The target was tRNA (pseudouridine(54)-N(1))-methyltransferase from a Candidatus Aenigmatarchaeota archaeon.

Target sequence: MRRFVVFSAKGRTRGDFKDLMKAGRLDIIAHSVIASLFLSHGIRKNVELHVILNGPPDPPKHIIFCYDEKIPISKKDVGELLRATLWKYKKGKLVRAFPGVFIEKKSFEEVLEELSSYPIYLLDRKGKNFEEVKIGENPVFVLGDHEGLPKKQYKFAKKICRERVSVGPFDYFTSQCIVVVNNFLDRKNIW

Starting nanobody (numbered sequentially): QVQLVESGGGSVQAGGSLRLSCAASGNTSSVKQYGWFRQAPGKEREGVAALFAKFDVTYYADSVKGRFTVSLDNAKNTVYLQMNSLKPEDTALYYCAAALDFSGKPPGDPEDYDYWGQGTQVTVSA

This is the structural model for those sequences.
Amino acid sequence: MRRFVVFSAKGRTRGDFKDLMKAGRLDIIAHSVIASLFLSHGIRKNVELHVILNGPPDPPKHIIFCYDEKIPISKKDVGELLRATLWKYKKGKLVRAFPGVFIEKKSFEEVLEELSSYPIYLLDRKGKNFEEVKIGENPVFVLGDHEGLPKKQYKFAKKICRERVSVGPFDYFTSQCIVVVNNFLDRKNIW
Amino acid sequence: QVQLVESGGGSVQAGGSLRLSCAASGNTSSVKQYGWFRQAPGKEREGVAALFAKFDVTYYADSVKGRFTVSLDNAKNTVYLQMNSLKPEDTALYYCAAALDFSGKPPGDPEDYDYWGQGTQVTVSA
Repeated sequence: MRRFVVFSAKGRTRGDFKDLMKAGRLDIIAHSVIASLFLSHGIRKNVELHVILNGPPDPPKHIIFCYDEKIPISKKDVGELLRATLWKYKKGKLVRAFPGVFIEKKSFEEVLEELSSYPIYLLDRKGKNFEEVKIGENPVFVLGDHEGLPKKQYKFAKKICRERVSVGPFDYFTSQCIVVVNNFLDRKNIW
Repeated sequence: QVQLVESGGGSVQAGGSLRLSCAASGNTSSVKQYGWFRQAPGKEREGVAALFAKFDVTYYADSVKGRFTVSLDNAKNTVYLQMNSLKPEDTALYYCAAALDFSGKPPGDPEDYDYWGQGTQVTVSA
């Protein structure tokens, strides 16, 4: 099982928006869903995407996207699915909003603590070359959005991670980082 | 290019039930959101319920929550409003509306909707 954890410092936590770009850049989250789960003719069965939205009005929101045979997702519907998922939130519950889509109120730190039995890798341009790191089983990859991880979240992730890893010499988009990680693991048969 | 035709209005005693239908035709695949609105004499048109066309998400005004249910039959392209425990205050002309884009806050404002039916009268007597 591959897990991606994406933190969105300003991502809106209610589905009362029209435009993803104006909702704290939820377009980046939509691209992350596509990059993590989609192939040209299917959806990856061995990937969980964990999104933490920390923007107004009711942070935090933890959304999980994973494979389900009946998952109601296509590449052009991801934004609508994200909006609909936010409307399905119920206080004090882990809600199965749709097949393969879950929502709850949980912080970035709480999510990483729950995943701490798995090897956690923090994506960082200054980290060790990802291709030179021996990736453990059931790896967790931690990313920020276009602004990166805020200082508090970065410090927490750095403390709990097994290794800081780099996917290349530039500051890539979140979705580009996910594609590179997925492609490398595919070529190495790491599932 | 979406046409909406409401039906099922009528007169009922307080505590009774009615089911409104909204038959949608034309380019219905472009619709993102359906809404039900109502307008009592001398009052502004107000949102009653909304439904996302693709996903199973519904929204209700506080005044009708728990009494009204909105649904969509995709095979018939028909939106329903089941109205239970009706009150005299529910007396109004009821409109079905369709939006080609999301309204922000469902049900939203009337200006958020692109297509409208002609309305069906609901009258609730004491």

All structures here were modeled, and every effect on binding is a prediction drawn from them, not a measurement.

## Design 1: S103P+D112T

Both mutations lay in the nanobody's CDR3, where S103 grazed target K18 and R83, and D112 formed a salt bridge with K18. Predicted binding was reduced relative to the starting design. The variant could not be placed reliably on the target. Losing the charge pair may have hurt, as may stiffening the loop with proline.

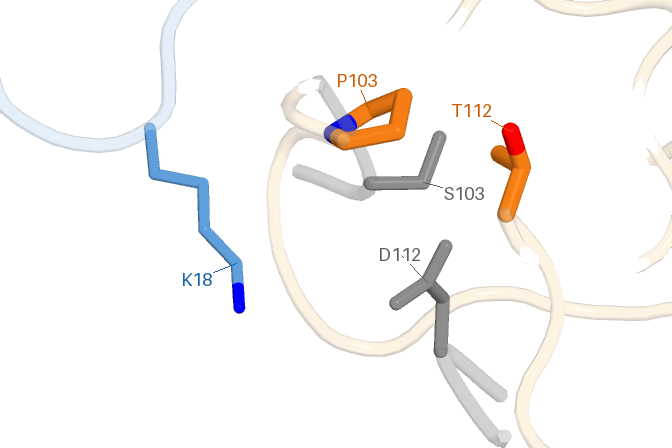
S103P+D112T near target K18, with old side chains in gray, new ones in orange and the target residue in blue. In every panel, a dashed line is a polar contact in that particular model; some don't hold up in repeat predictions, and the text doesn't count them.

## Design 2: D56W+G104Y

D56 in CDR2 made a backbone hydrogen bond to target K88, while G104 in CDR3 lightly touched target G15 through K18, R83 and W87. The pair scored below the starting design and gave no dependable binding mode. Either large ring could have been hard to accommodate, but their effects were not separated.

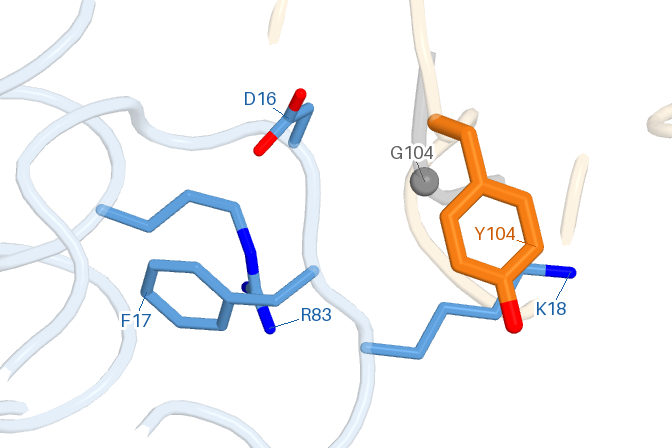
G104Y with target D16, F17, K18 and R83.

## Design 3: K32R+K54Q

Two binder lysines were replaced: K32 in CDR1, which lay against target E80 in a salt bridge, and K54 in CDR2, which did the same with target D77. Together the mutations reduced predicted binding, and the new contacts were uncertain. Arginine kept the charge in a different shape and glutamine removed it, so either may have disturbed the pairing with these acidic residues.

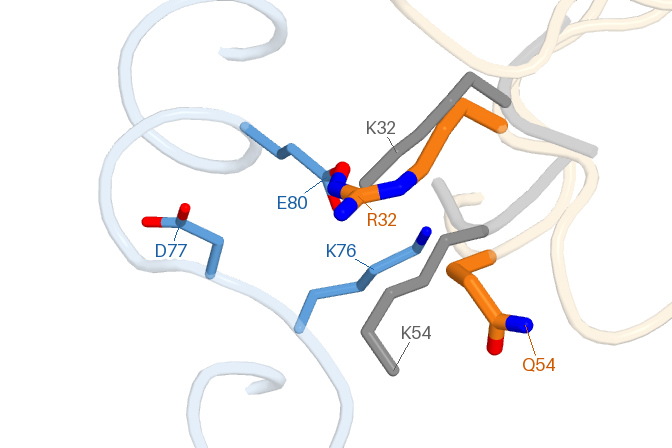
K32R+K54Q with target K76, D77 and E80.

## Design 4: F55Y+G104S

F55 in CDR2 nestled among target P72, E80, L81, A84 and F98, whereas G104 in CDR3 made only glancing contacts. This design scored below the start, which remained the best design so far. No trustworthy complex emerged. A tyrosine hydroxyl might have been costly in that largely nonpolar pocket, although the serine could also have contributed.

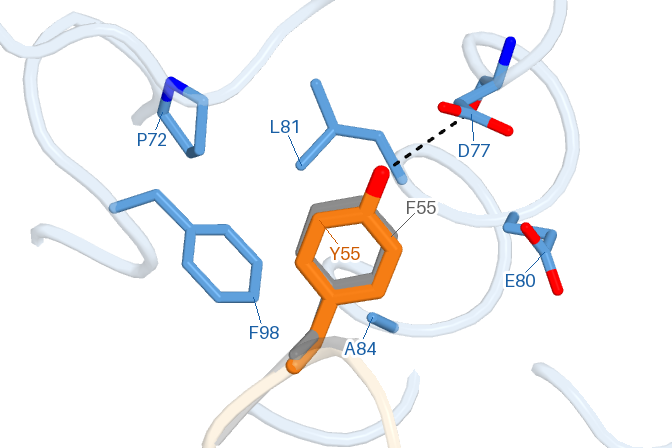
F55Y among target P72, D77, E80, L81, A84 and F98.

## Design 5: Y59F+P106N

Y59 in CDR2 and P106 in CDR3 both rested against target W87. Predicted binding improved, and both mutations were carried forward.

F59 still lay against W87, suggesting that this contact did not need the hydroxyl. N106 made no consistent contact, but the neighboring binder residue P107 now reached W87, and binder K32 lost its packing against target E80. Removing a proline may have let CDR3 settle differently, though neither mutation could be credited alone.

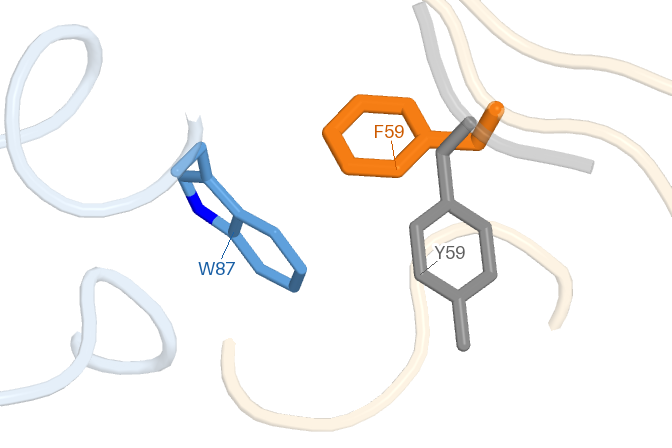
Y59F beside target W87.

## Design 6: F52V

The ring of F52 in CDR2 lay across the target's helical residues R83, A84 and W87. With valine there, the design scored far below Design 5 and had no well-defined position on the target. A short, branched side chain probably could not cover the same surface, so nonpolar character alone seemed insufficient.

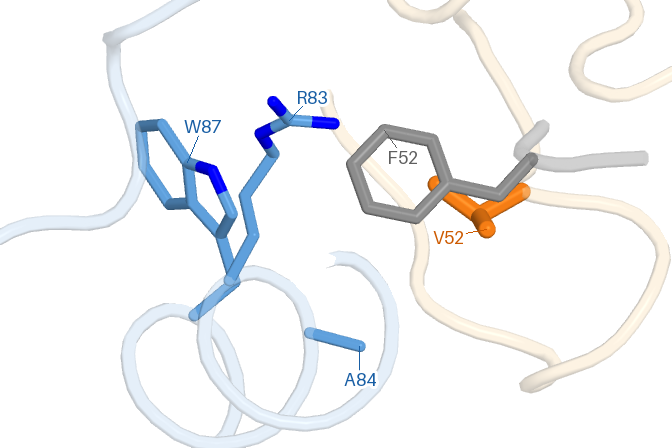
F52V with target R83, A84 and W87.

## Design 7: F102L

F102 in CDR3 pressed against target E80 and R83. Changing it to leucine greatly reduced predicted binding and left the arrangement of the complex uncertain. Those target residues are charged, but their methylene groups and arginine's flat guanidinium offer surfaces that an aromatic ring probably matched better than leucine did.

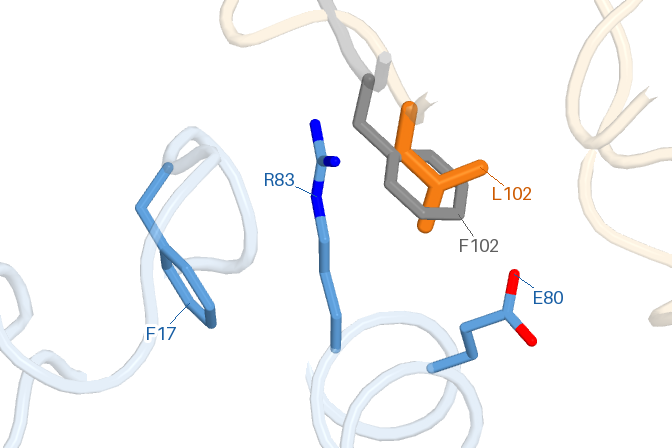
F102L with target F17, E80 and R83.

## Design 8: D56G+P107R

D56 in CDR2 supplied the backbone hydrogen bond to target K88, and P107 in CDR3 leaned on target W87. The variant scored below Design 5, with no reliable contacts to inspect. Glycine can still form backbone hydrogen bonds but may have loosened CDR2, while arginine may have fitted W87 less well than the compact proline.

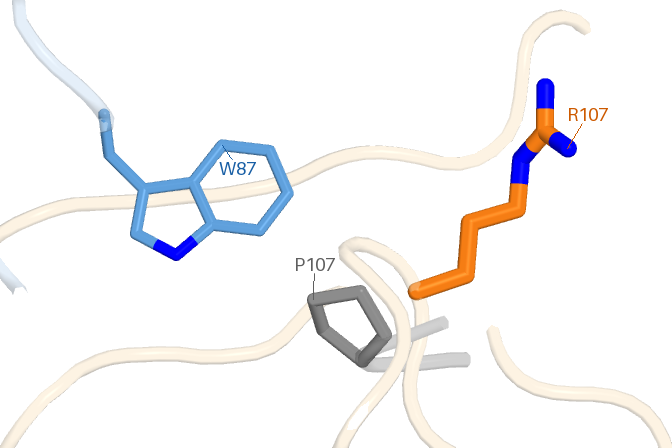
P107R beside target W87.

## Design 9: G104D

In the best design so far, G104 of CDR3 only skimmed the target loop of D16, F17 and K18. Aspartate improved predicted binding and was carried forward alongside Y59F+P106N. The new side chain lay against K18, probably filling space that glycine had left empty. Opposite charges may also have helped, although no salt bridge was seen.

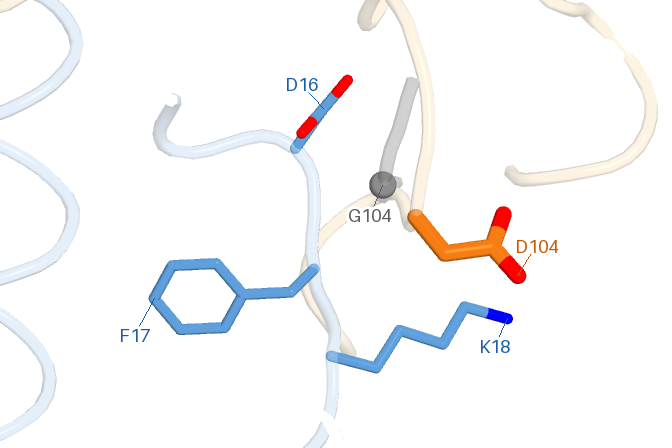
G104D with target D16, F17 and K18.

## Design 10: F52R+D104Q

F52 in CDR2 covered target R83, A84 and W87, and D104 in CDR3 touched target K18. Predicted binding was sharply reduced compared with Design 9, and no convincing complex was obtained. Placing a positive charge beside R83 in place of the ring was a plausible cause, consistent with the sensitivity seen in F52V, but the glutamine's share remained unknown.

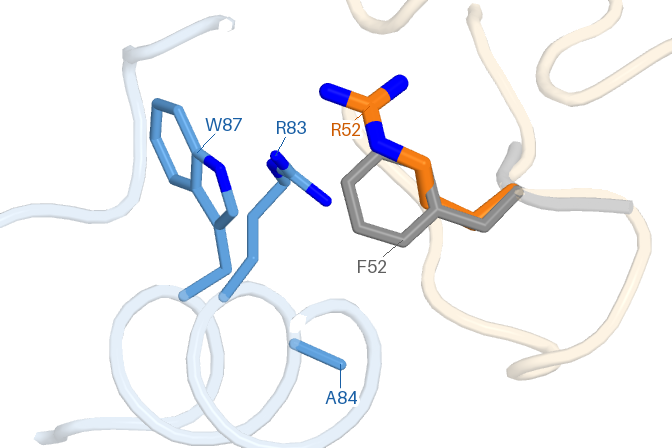
F52R laid onto the earlier design's pose, with target R83, A84 and W87.

## Design 11: F55V+F59W

Within CDR2, F55 sat among target P72, D77, E80, L81, A84 and F98, and F59 met target W87. The double mutant scored far below Design 9. Its placement was unresolved, but valine may have underfilled the pocket, tryptophan may have crowded W87, or both.

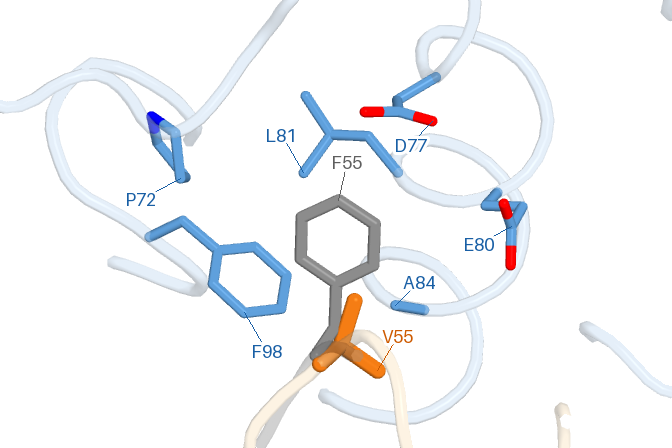
F55V laid onto the earlier design's pose, with target P72, D77, E80, L81, A84 and F98.

## Design 12: D104I

D104 in CDR3 rested against target K18. The isoleucine variant scored above Design 9 and became the best design so far. I104 kept the K18 contact and also reached target D16 and F17. A negative charge was evidently not required here. Broader packing against the loop was the likelier benefit, perhaps aided by removing an acid from near D16.

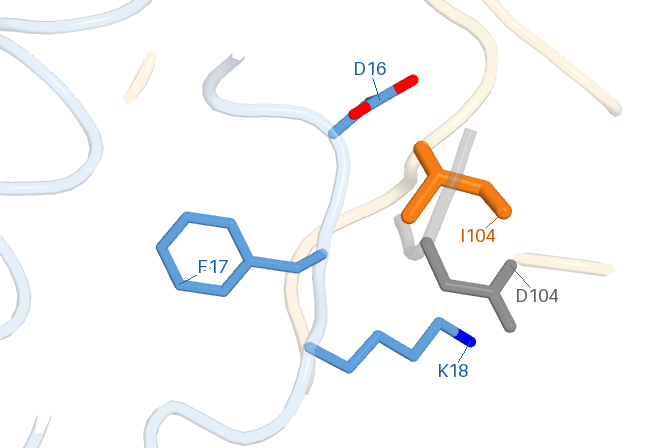
D104I with target D16, F17 and K18.

## Design 13: F55L+F102Y

F55 in CDR2 occupied the pocket that included target P72, L81, A84 and F98, while F102 in CDR3 lay on target E80 and R83. Predicted binding was greatly reduced relative to Design 12, and the interface could not be modeled with confidence. Both mutations were chemically conservative, which suggested that at least one site depended closely on phenylalanine's shape or its lack of a polar group.

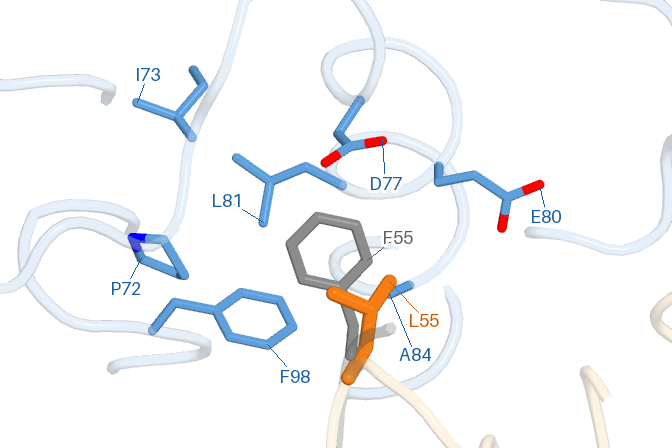
F55L among target P72, I73, D77, E80, L81, A84 and F98.

## Design 14: F59I+D101W

F59 in CDR2 contacted target W87, and D101 in CDR3 contacted target K18. This combination scored below Design 12.

I59 still touched W87, and W101 both lay against K18 and hydrogen-bonded to its backbone. Elsewhere, binder V57 gained contact with target K88, as did binder N106 with target W87. These contacts did not explain the result, and they showed that a busier interface need not score higher.

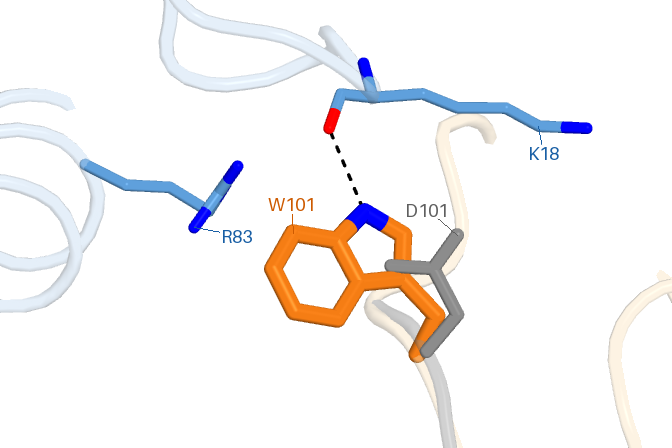
D101W with target K18 and R83.

## Design 15: F52S+F59V

Two CDR2 rings were replaced: F52, against target R83, A84 and W87, and F59, also against W87. The design scored far below Design 12 and lacked a credible binding mode. The small replacements probably left much of W87 uncovered, although the loss could not be divided between them.

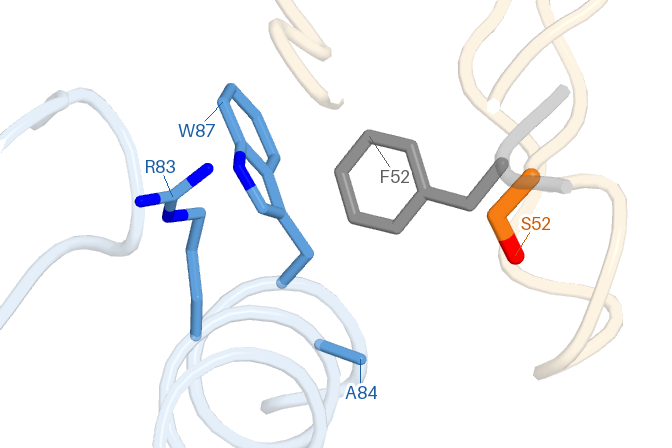
F52S with target R83, A84 and W87.

## Design 16: V57Q

V57 in CDR2 was tucked against target A84 and W87. This single mutation strongly reduced predicted binding, so Design 12 stayed the best design so far. No reliable structure showed where the glutamine went. Its longer, polar side chain was probably a poor match for a snug nonpolar spot.

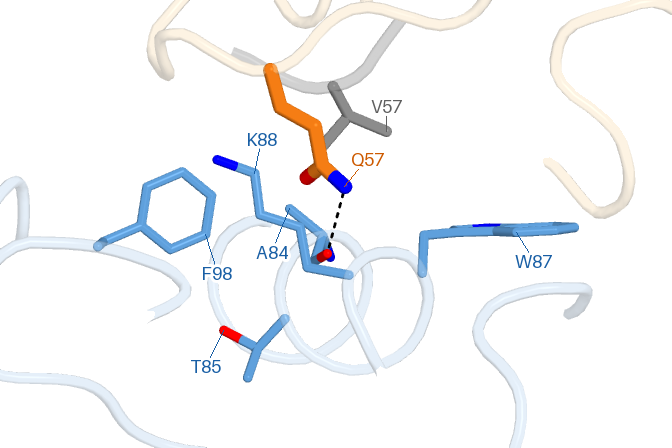
V57Q with target A84, T85, W87, K88 and F98.

## Design 17: K54N+N106F

K54 in CDR2 lay against target D77 and formed a salt bridge with it, while N106 in CDR3 only brushed target W87. Predicted binding improved over Design 12, and both mutations were kept.

N54 exchanged the salt bridge for a hydrogen bond to target E80, and F106 settled against W87. The added aromatic contact, the new hydrogen bond or both could have been responsible, since neither mutation was tested alone.

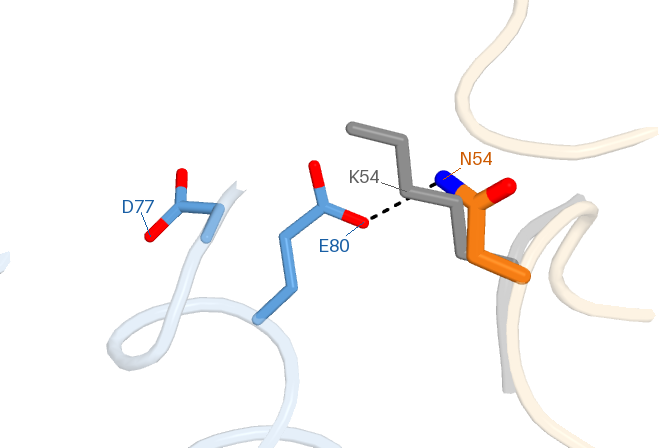
K54N with target D77 and E80.

## Best design overall

Design 17 was the best overall. It carried K54N+Y59F+G104I+P106F relative to the starting nanobody, scored far above it and had a confidently predicted interface.

Final sequence: QVQLVESGGGSVQAGGSLRLSCAASGNTSSVKQYGWFRQAPGKEREGVAALFANFDVTFYADSVKGRFTVSLDNAKNTVYLQMNSLKPEDTALYYCAAALDFSIKFPGDPEDYDYWGQGTQVTVSA

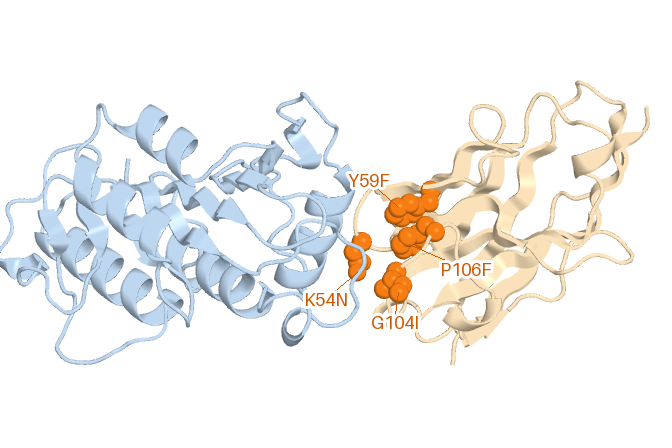
The whole final complex, with the target in pale blue, the binder in pale orange and side chains that differ from the start as orange spheres.

## What the predictions favored

The predictions favored an aromatic, largely nonpolar binder surface over the target's helical stretch from E80 to K88. Binder F52 covered target R83, A84 and W87, binder F102 lay on E80 and R83, and the compact binder V57 fitted against A84, W87 and K88. Single mutations at each of these positions greatly reduced predicted binding. Phenylalanine also appeared preferable at binder position 55, in the pocket of target P72, L81, A84 and F98, though it was only ever changed in pairs.

Around that core, isoleucine was favored over aspartate, and aspartate over glycine, at binder position 104 against the target's D16–K18 loop. The best design also set binder F59 and F106 against target W87. Its polar links were a salt bridge from binder K32 and a hydrogen bond from binder N54, both to target E80, plus a backbone hydrogen bond from binder D56 to target K88. The separate value of these two rings and of the polar links was not established.

The predictions argued against swapping the binder's core rings for smaller aliphatic side chains and against a long polar residue at position 57. Less directly, because the evidence came from paired mutations, they also disfavored adding a charge or hydroxyl at binder positions 52, 55 and 102.